# Antibody mutations at an arginine-bearing site of a Fur family protein

An arginine, projecting from a helix shared with a second arginine and two tyrosines, distinguishes this site on the ferric uptake regulator family protein of *Priestia koreensis*. The binder was an antibody Fv. Every structure and binding outcome described here was computed rather than measured.

Target sequence, possibly a single domain: MLKTKYLTYLKEKGCNCTPQRTMILSYLNDYGDTFISLRTMMKNIKKQNPHITYRTVQRNIYLFVEIGLLTTMIINGQEGFRLNL

Starting Fv: VH: DVQLQESGPSLVKPSQTLSLTCSVTGDSITNQYWSWIRKFPGNRLEYMGYVKDDGSAIYNPSLKSRISITRDTSKNQYYLDLNSVTTEDTATYYCANEDQDYWGQGTLVTVSA VL: DIVLTQSPATLSVTPGNSVSLSCRASQSITIVLHWYQQKSHESPRLLIKFADERASGIPSRFSGSGSGTDFTLSINSVETEDFGMYFCQQSRRFPETFGGGTKLEIK

Predicted starting complex, target first:
């Protein structure tokens, strides 16, 4: 279940809470403190939601990093992402 | 499977507006973002811009004062308008979906007096 | 804008041999680099997405590698159908940009 604090943060930054954004955040919320690579995220999200595009996932992930909702770390040469709150 | 088809004039005079249509079948244009990309003589590709699922558009800054990308959801089509063209706008114009795994066949537009 | 520099501009190869094509970014794009093939009179065809993931239906002789600024497309045992232009593209930062291309031609 996606915590309301993340949706509130998104709204405070002037971003709409679209279904795509809510879905991406819910996926990340289930992983807690674990960093997830962009590639793993895209694979799993697309499996559950086959109509979402990779570019949509990518755009929202990098937006979330820019506004401070996600943090990043390099893991095995790949960028990993985690909720920052 | 998504299919895209460009249509429009093959010859445009300098200072006029280049107008192209992309017809999309196999998906609703409201389900993703849709792009225009052009290829100049000499194999240089340029990403021109895209229209979002809500109908708003984002443009390459190099073209922002001249370009408009719009759509008509009832026809499942989206459009390119490029104003004030010069011979340097001669290129093959492609429409493509957001992930660029589906492209139209491309249409050569020549800008000549 | 992020500049992608492809090398070599032209690569001549005998079918059956293997080749590598280079794409270098002017700043880090992490893994957000895609490869396209374009044959004469055809539209671009997506080969590799996100540096190393083959697009649907792409033969296993195509592979990609790299991260940051240096990227490689490898073609093992080039077939006659592989000749044409190859472009890299980044989508890490708008506007998306393409490399200048590498022409793969028969030796």
């Amino acid at each position: 279940m996606l915590k309301t604090k993340y949706l509130t943060y998104l709204k405070e930054k002037g971003c709409n809470c679209t279904p795509q954004r809510t879905m991406i955040l819910s996926y990340l919320n289930d992983y807690g403190d674990t960093f997830i690579s962009l590639r793993t995220m895209m694979k799993n999200i697309k499996k559950q939601n086959p109509h979402i595009t990779y570019r949509t996932v990518q755009r929202n992930i990098y937006l979330f990093v820019e506004i401070g909702l996600l943090t990043t770390m390099i893991i095995n040469g790949q960028e990993g992402f985690r909720l920052n709150l | 499977d998504v299919q895209l088809q460009e249509s429009g004039p093959s010859l445009v005079k300098p200072s006029q507006t280049l107008s192209l249509t992309c017809s999309v079948t196999g998906d609703s244009i409201t389900n993703q973002y849709w792009s225009w990309i052009r290829k100049f003589p000499g194999n240089r590709l340029e990403y021109m811009g895209y229209v979002k699922d809500d109908g708003s558009a984002i443009y390459n800054p190099s073209l922002k004062s001249r370009i408009s990308i719009t759509r008509d959801t009832s026809k499942n089509q989206y459009y390119l308008d490029l104003n004030s063209v010069t011979t340097e706008d001669t290129a093959t114009y492609y429409c493509a979906n957001e992930d660029q795994d589906y492209w139209g066949q491309g249409t050569l537009v020549t800008v000549s007096a | 804008d992020i500049v992608l520099t492809q090398s070599p501009a032209t690569l001549s190869v005998t079918p059956g041999n293997s080749v590598s094509l280079s794409c270098r970014a002017s700043q880090s794009i992490t893994i957000v680099l895609h490869w396209y093939q374009q044959k004469s009179h055809e539209s671009p065809r997506l080969l590799i997405k996100f540096a190393d993931e083959r697009a649907s239906g792409i033969p296993s002789r195509f592979s990609g590698s790299g991260s940051g600024t240096d990227f490689t497309l490898s073609i093992n045992s080039v077939e006659t159908e592989d000749f044409g232009m190859y472009f890299c593209q980044q989508s890490r930062r708008f506007p998306e940009t393409f490399g200048g291309g590498t022409k793969l031609e028969i030796k």

Numbering is sequential along each chain. Antibody residues carry the prefix VH or VL, and unprefixed residues belong to the target. In the starting model, VL Tyr36, VL Gln89, VL Ser91 and VL Glu96 surrounded that first arginine, Arg55, while CDR-H3 lay against Thr53 and its neighbours. Each design was made from, and compared with, the best so far, termed the incumbent.

## 1. VH Y50R and VL F50N

VH Y50R with VL F50N seemed, in prediction, highly unfavorable to binding. VL Phe50 in CDR-L2 had packed against Met42 and Tyr54, whereas VH Tyr50 had only grazed Arg59. The design yielded no reliable complex. Either the lost aromatic packing or a positive charge near Arg59 could have been responsible.

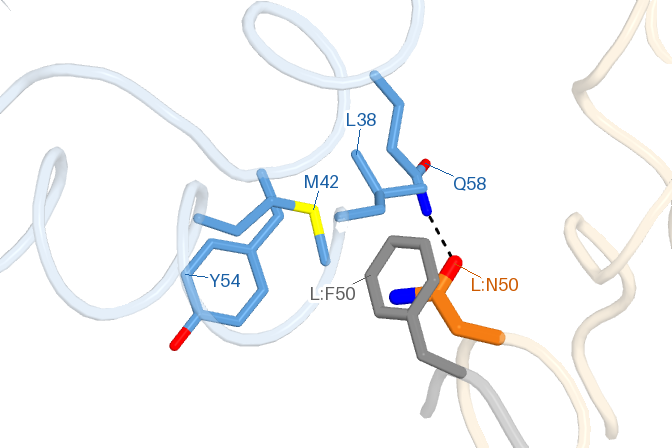
VL F50N beside Leu38, Met42, Tyr54 and Gln58, with the old side chain gray, the new one orange and target residues blue. The close-ups each come from a single predicted structure, whose polar contacts are dashed; some don't hold up in repeat predictions, and the text doesn't count them.

## 2. VL E96Y

With VL E96Y, predicted affinity fell steeply. The CDR-L3 glutamate had formed a salt bridge with Arg55, and the mutant could not be placed with confidence. A bulky, neutral ring was presumably a poor substitute for that countercharge.

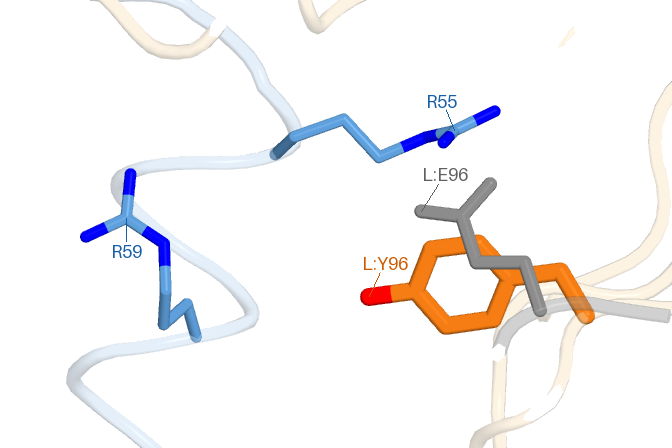
VL E96Y with Arg55 and Arg59.

## 3. VH E98L and VL R92G

Modelling of VH E98L with VL R92G indicated severe harm to binding. VH Glu98 had hydrogen-bonded to Thr53 and Thr56 and paired with Arg59, while VL Arg92 had rested on Tyr62. No dependable pose emerged. Leucine cannot supply those polar interactions, although the glycine may also have contributed.

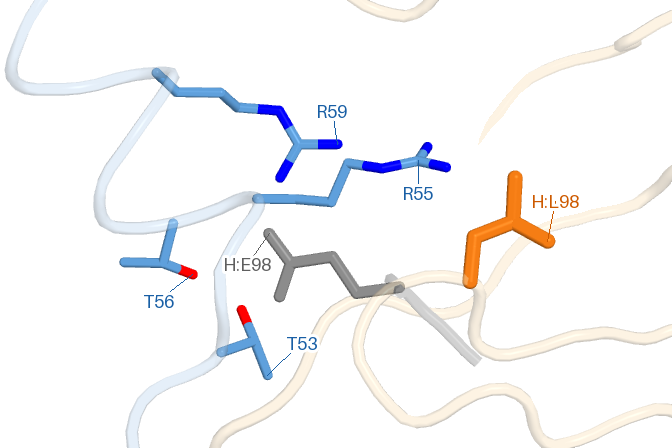
VH E98L, overlaid on the earlier pose, with Thr53, Arg55, Thr56 and Arg59.

## 4. VH D99T

The binder with VH D99T was expected to bind far less avidly than the incumbent. The CDR-H3 aspartate had hydrogen-bonded to the backbone of Tyr54 and Arg55. The mutant's placement was uncertain, but a carboxylate suits the exposed amides at the start of a helix, and threonine probably could not reproduce that fit.

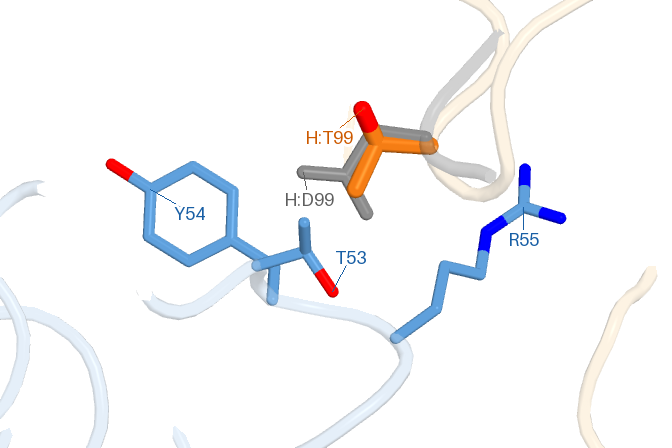
VH D99T, overlaid on the earlier pose, with Thr53, Tyr54 and Arg55.

## 5. VH D99E and VL E96K

Introducing VH D99E and VL E96K brought a large decline in predicted binding. The first lengthened the backbone-binding acid, and the second reversed the charge facing Arg55. No credible complex formed. Repulsion was plausible, but could not be separated from the effect of the longer acid.

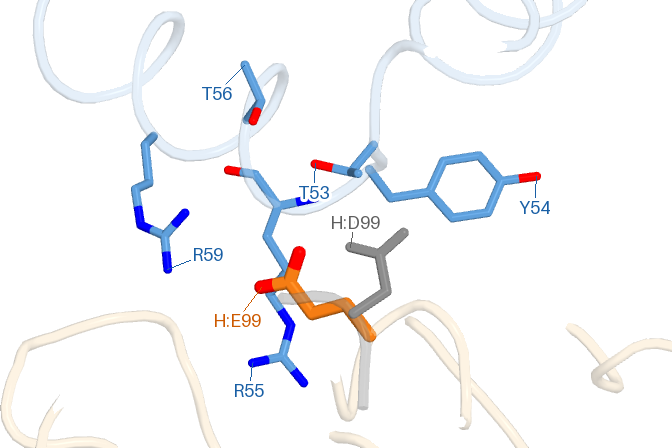
VH D99E, overlaid on the earlier pose, with Thr53, Tyr54, Arg55, Thr56 and Arg59.

## 6. VL T30S and VL D52E

In essence, VL T30S and VL D52E pushed predicted binding upward. In CDR-L1, VL Thr30 had hydrogen-bonded to Tyr62 and packed against Glu79; the serine instead hydrogen-bonded to Glu79. VL Glu52 kept the aspartate's salt bridge to Arg39 and added packing, perhaps through its greater reach. Neither mutation could be credited alone, and both entered the incumbent.

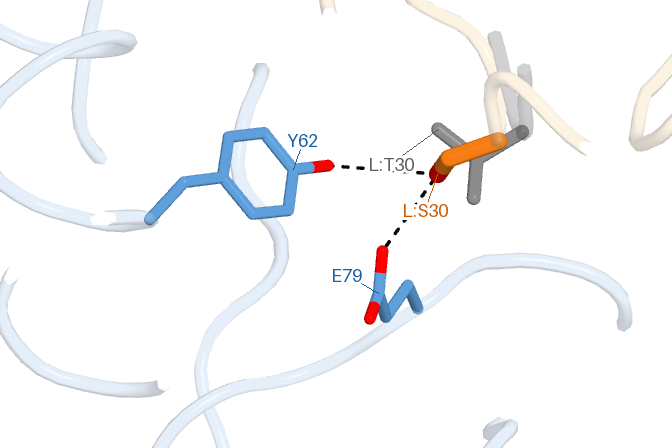
VL T30S with Tyr62 and Glu79.

## 7. VL S91R and VL R92N

VL S91R with VL R92N appeared strongly detrimental to modelled binding. VL Ser91 had lain against Arg55 and hydrogen-bonded to Gln58, and VL Arg92 had covered Tyr62. The resulting pose was unreliable. A large cation beside Arg55 may have been disruptive, as may the loss of packing on Tyr62.

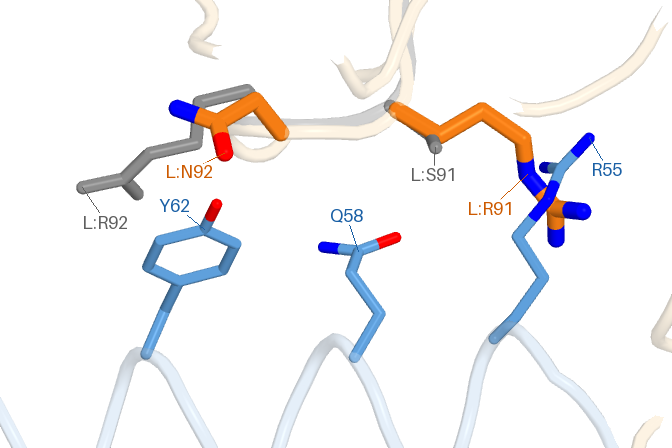
VL S91R and VL R92N, overlaid on the earlier pose, with Arg55, Gln58 and Tyr62.

## 8. VH Y33H

With VH Y33H, computed affinity dropped. The CDR-H1 tyrosine had scarcely reached Arg59, whereas histidine hydrogen-bonded to it. Elsewhere, however, VL Ser91 lost a hydrogen bond to Gln58, which may have outweighed the gain. The incumbent was retained.

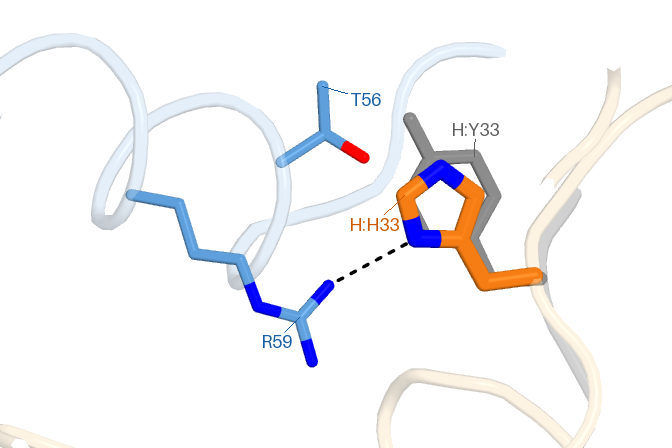
VH Y33H with Thr56 and Arg59.

## 9. VH E98D and VH Q100E

Evaluation of VH E98D with VH Q100E predicted a benefit to binding. VH Asp98 preserved the bonds to Thr53, Thr56 and Arg59 but no longer packed on Arg55. VH Glu100 packed and formed a salt bridge with Arg55, which the glutamine had only brushed. This added charge pairing plausibly offset a lost hydrogen bond between VH Asp53 and Gln20. The pair was carried forward.

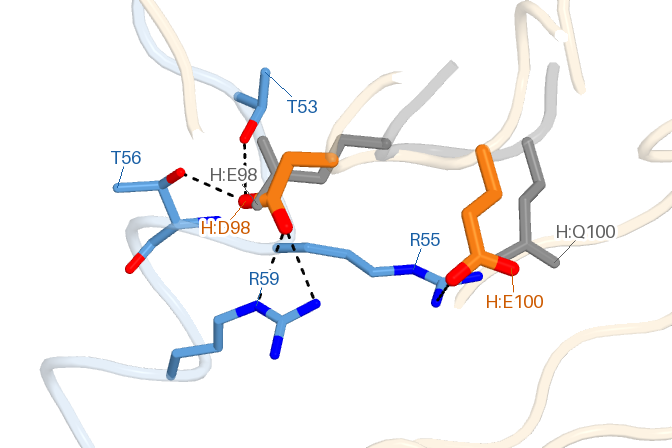
VH E98D and VH Q100E with Thr53, Arg55, Thr56 and Arg59.

## 10. VH D99Q and VL S91H

The binder with VH D99Q and VL S91H was predicted to hold the target much more weakly than the incumbent. Both mutations enlarged small polar residues, one bonded to the backbone of Tyr54 and Arg55, the other to Gln58. No trustworthy pose was obtained, consistent with earlier replacements at both positions.

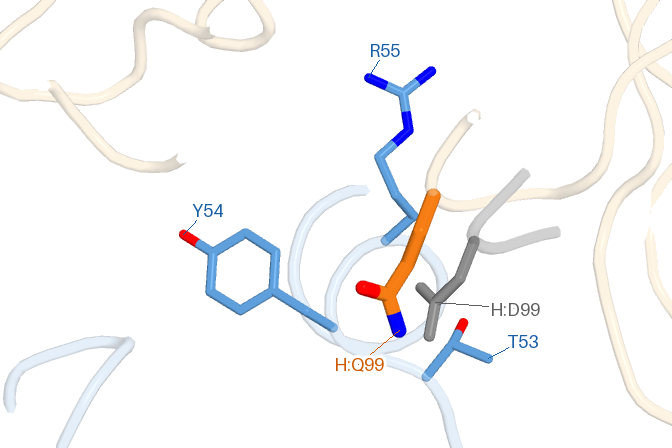
VH D99Q with Thr53, Tyr54 and Arg55.

## 11. VL Q89W

Introducing VL Q89W produced a decline in modelled binding. The glutamine had hydrogen-bonded to Arg55, which tryptophan hardly contacted. VL Tyr36 also lost its bond to Arg55 and VH Glu100 its packing, although VH Asp98 gained a backbone bond to it. The indole apparently disturbed the polar pocket.

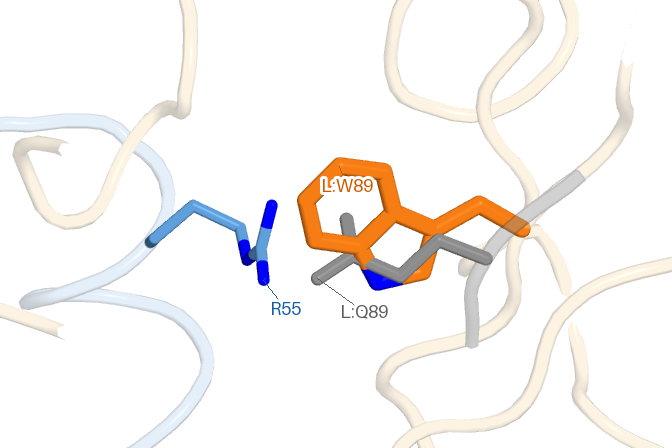
VL Q89W with Arg55.

## 12. VH Y33H

VH Y33H, now in a background containing VH Asp98 and VH Glu100, moved predicted binding upward. Here the tyrosine had packed on Thr56 and Arg59, and histidine made only marginal contact. Hydrogen bonds returned between VH Asp53 and Gln20 and between VL Ser30 and Tyr62, and VH Lys52 no longer lay close to the like-charged Arg21. Conversely, VH Asp98 lost its bond to the Thr56 backbone and VL Lys49 its packing on Tyr54. The mutation was kept. Given design 8, its benefit was probably indirect and dependent on context.

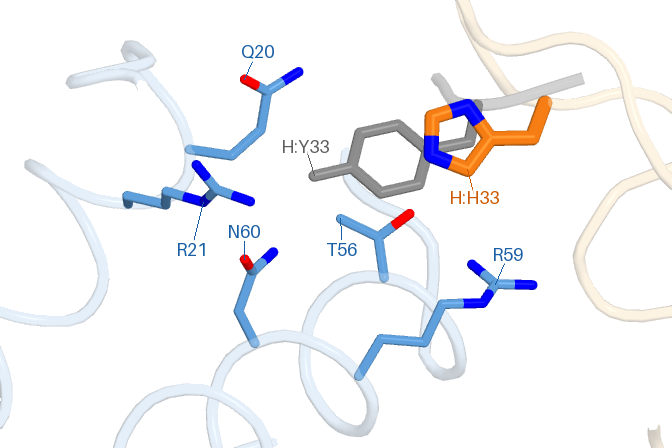
VH Y33H with Gln20, Arg21, Thr56, Arg59 and Asn60.

## 13. VH E100S and VL H34Y

VH E100S with VL H34Y seemed unfavorable to computed binding. VL Tyr34 packed against Arg55 as the histidine had, but VH Ser100 gave up the salt bridge and most contact with it. The missing charge was the likelier cause, though it was not tested alone.

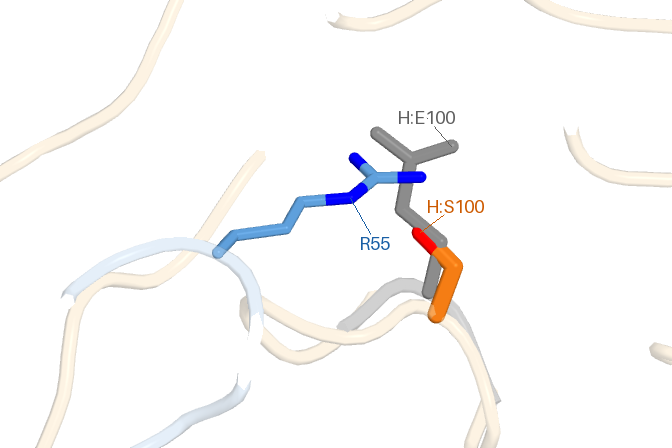
VH E100S with Arg55.

## 14. VL V32Q and VL S91L

With VL V32Q and VL S91L, expected affinity fell sharply. VL Gln32 exchanged packing on Gln58 and Tyr62 for a hydrogen bond to Gln58. VL Leu91 bonded to Arg55 and Gln58 through its backbone but lacked the serine's hydroxyl. VL Ser30 also lost its bonds to Tyr62 and Glu79, suggesting that the larger residues displaced CDR-L1.

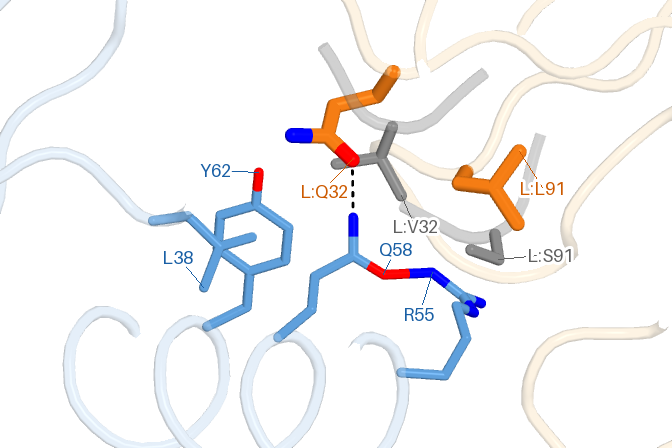
VL V32Q and VL S91L with Leu38, Arg55, Gln58 and Tyr62.

## 15. VH D98S

VH D98S was evaluated and predicted to impair binding greatly. Serine retained the hydrogen bond to Thr53 but lost the bond to Thr56 and the salt bridge to Arg59. New hydrogen bonds to Arg59 from VH His33 and VH Tyr47 evidently did not compensate, implying that this position needed a carboxylate.

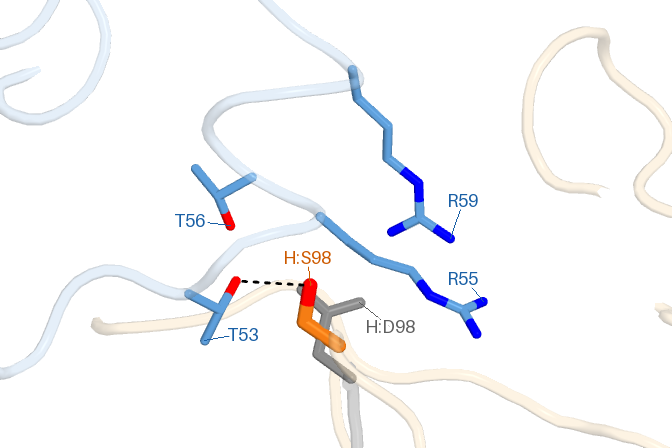
VH D98S with Thr53, Arg55, Thr56 and Arg59.

## 16. VH I58T

The binder with VH I58T was expected to bind about as avidly as the incumbent. Neither side chain at this CDR-H2 position made steady contact with the target. VH His33 gained a bond to Arg59 and VL Lys49 regained packing on Tyr54, without evident benefit. The mutation was not kept.

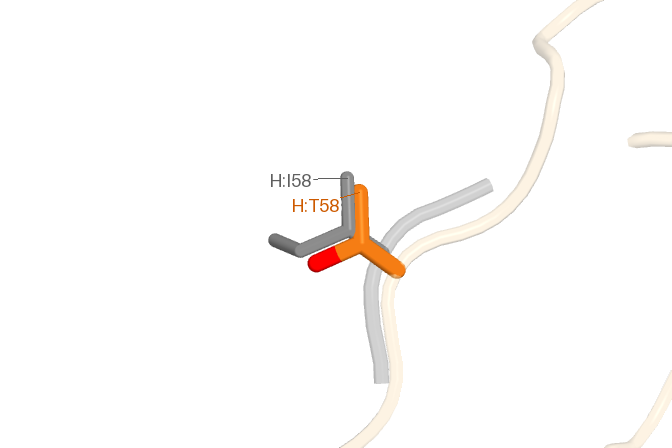
VH I58T, with no target residue near enough to be drawn.

## What the target favored

Design 12 was the best overall, carrying VH Y33H, E98D and Q100E together with VL T30S and D52E. Its interface was modelled with confidence, and its predicted binding far exceeded that of the starting Fv.

Final Fv: VH: DVQLQESGPSLVKPSQTLSLTCSVTGDSITNQHWSWIRKFPGNRLEYMGYVKDDGSAIYNPSLKSRISITRDTSKNQYYLDLNSVTTEDTATYYCANDDEDYWGQGTLVTVSA VL: DIVLTQSPATLSVTPGNSVSLSCRASQSISIVLHWYQQKSHESPRLLIKFAEERASGIPSRFSGSGSGTDFTLSINSVETEDFGMYFCQQSRRFPETFGGGTKLEIK

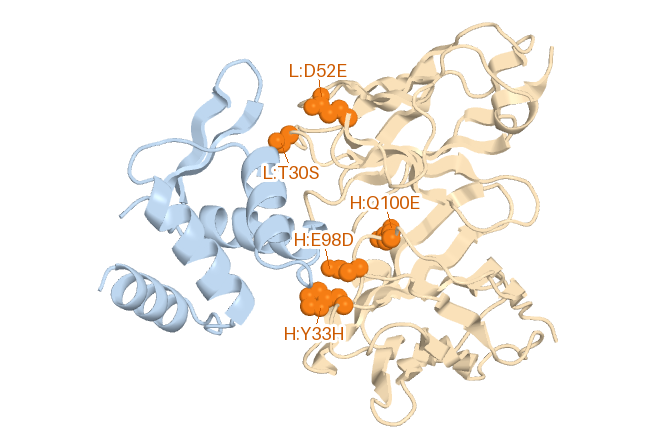
The final complex, with the target pale blue, the binder pale orange and side chains differing from the start as orange spheres.

The predictions favored acids facing the target's arginines: VL Glu96 and VH Glu100 at Arg55, an acid at VH 98 (finally aspartate) joining VL Glu96 at Arg59, and VL Glu52 at Arg39. VL Tyr36 and VL Gln89 completed the polar pocket around Arg55. Short polar residues appeared to suit VH 99, where aspartate bound the helix backbone, and VL 91, where serine met Gln58. Packing came from VL Phe50 against Leu38, Met42 and Tyr54, and from VL Val32 and VL Arg92 against Tyr62, although these positions were only mutated in pairs.

The models argued against neutralizing the central acids, replacing VH Asp99, or placing bulk or positive charge beside Arg55. They also suggested that a peripheral position such as VH 33 must be judged afresh whenever its surroundings change.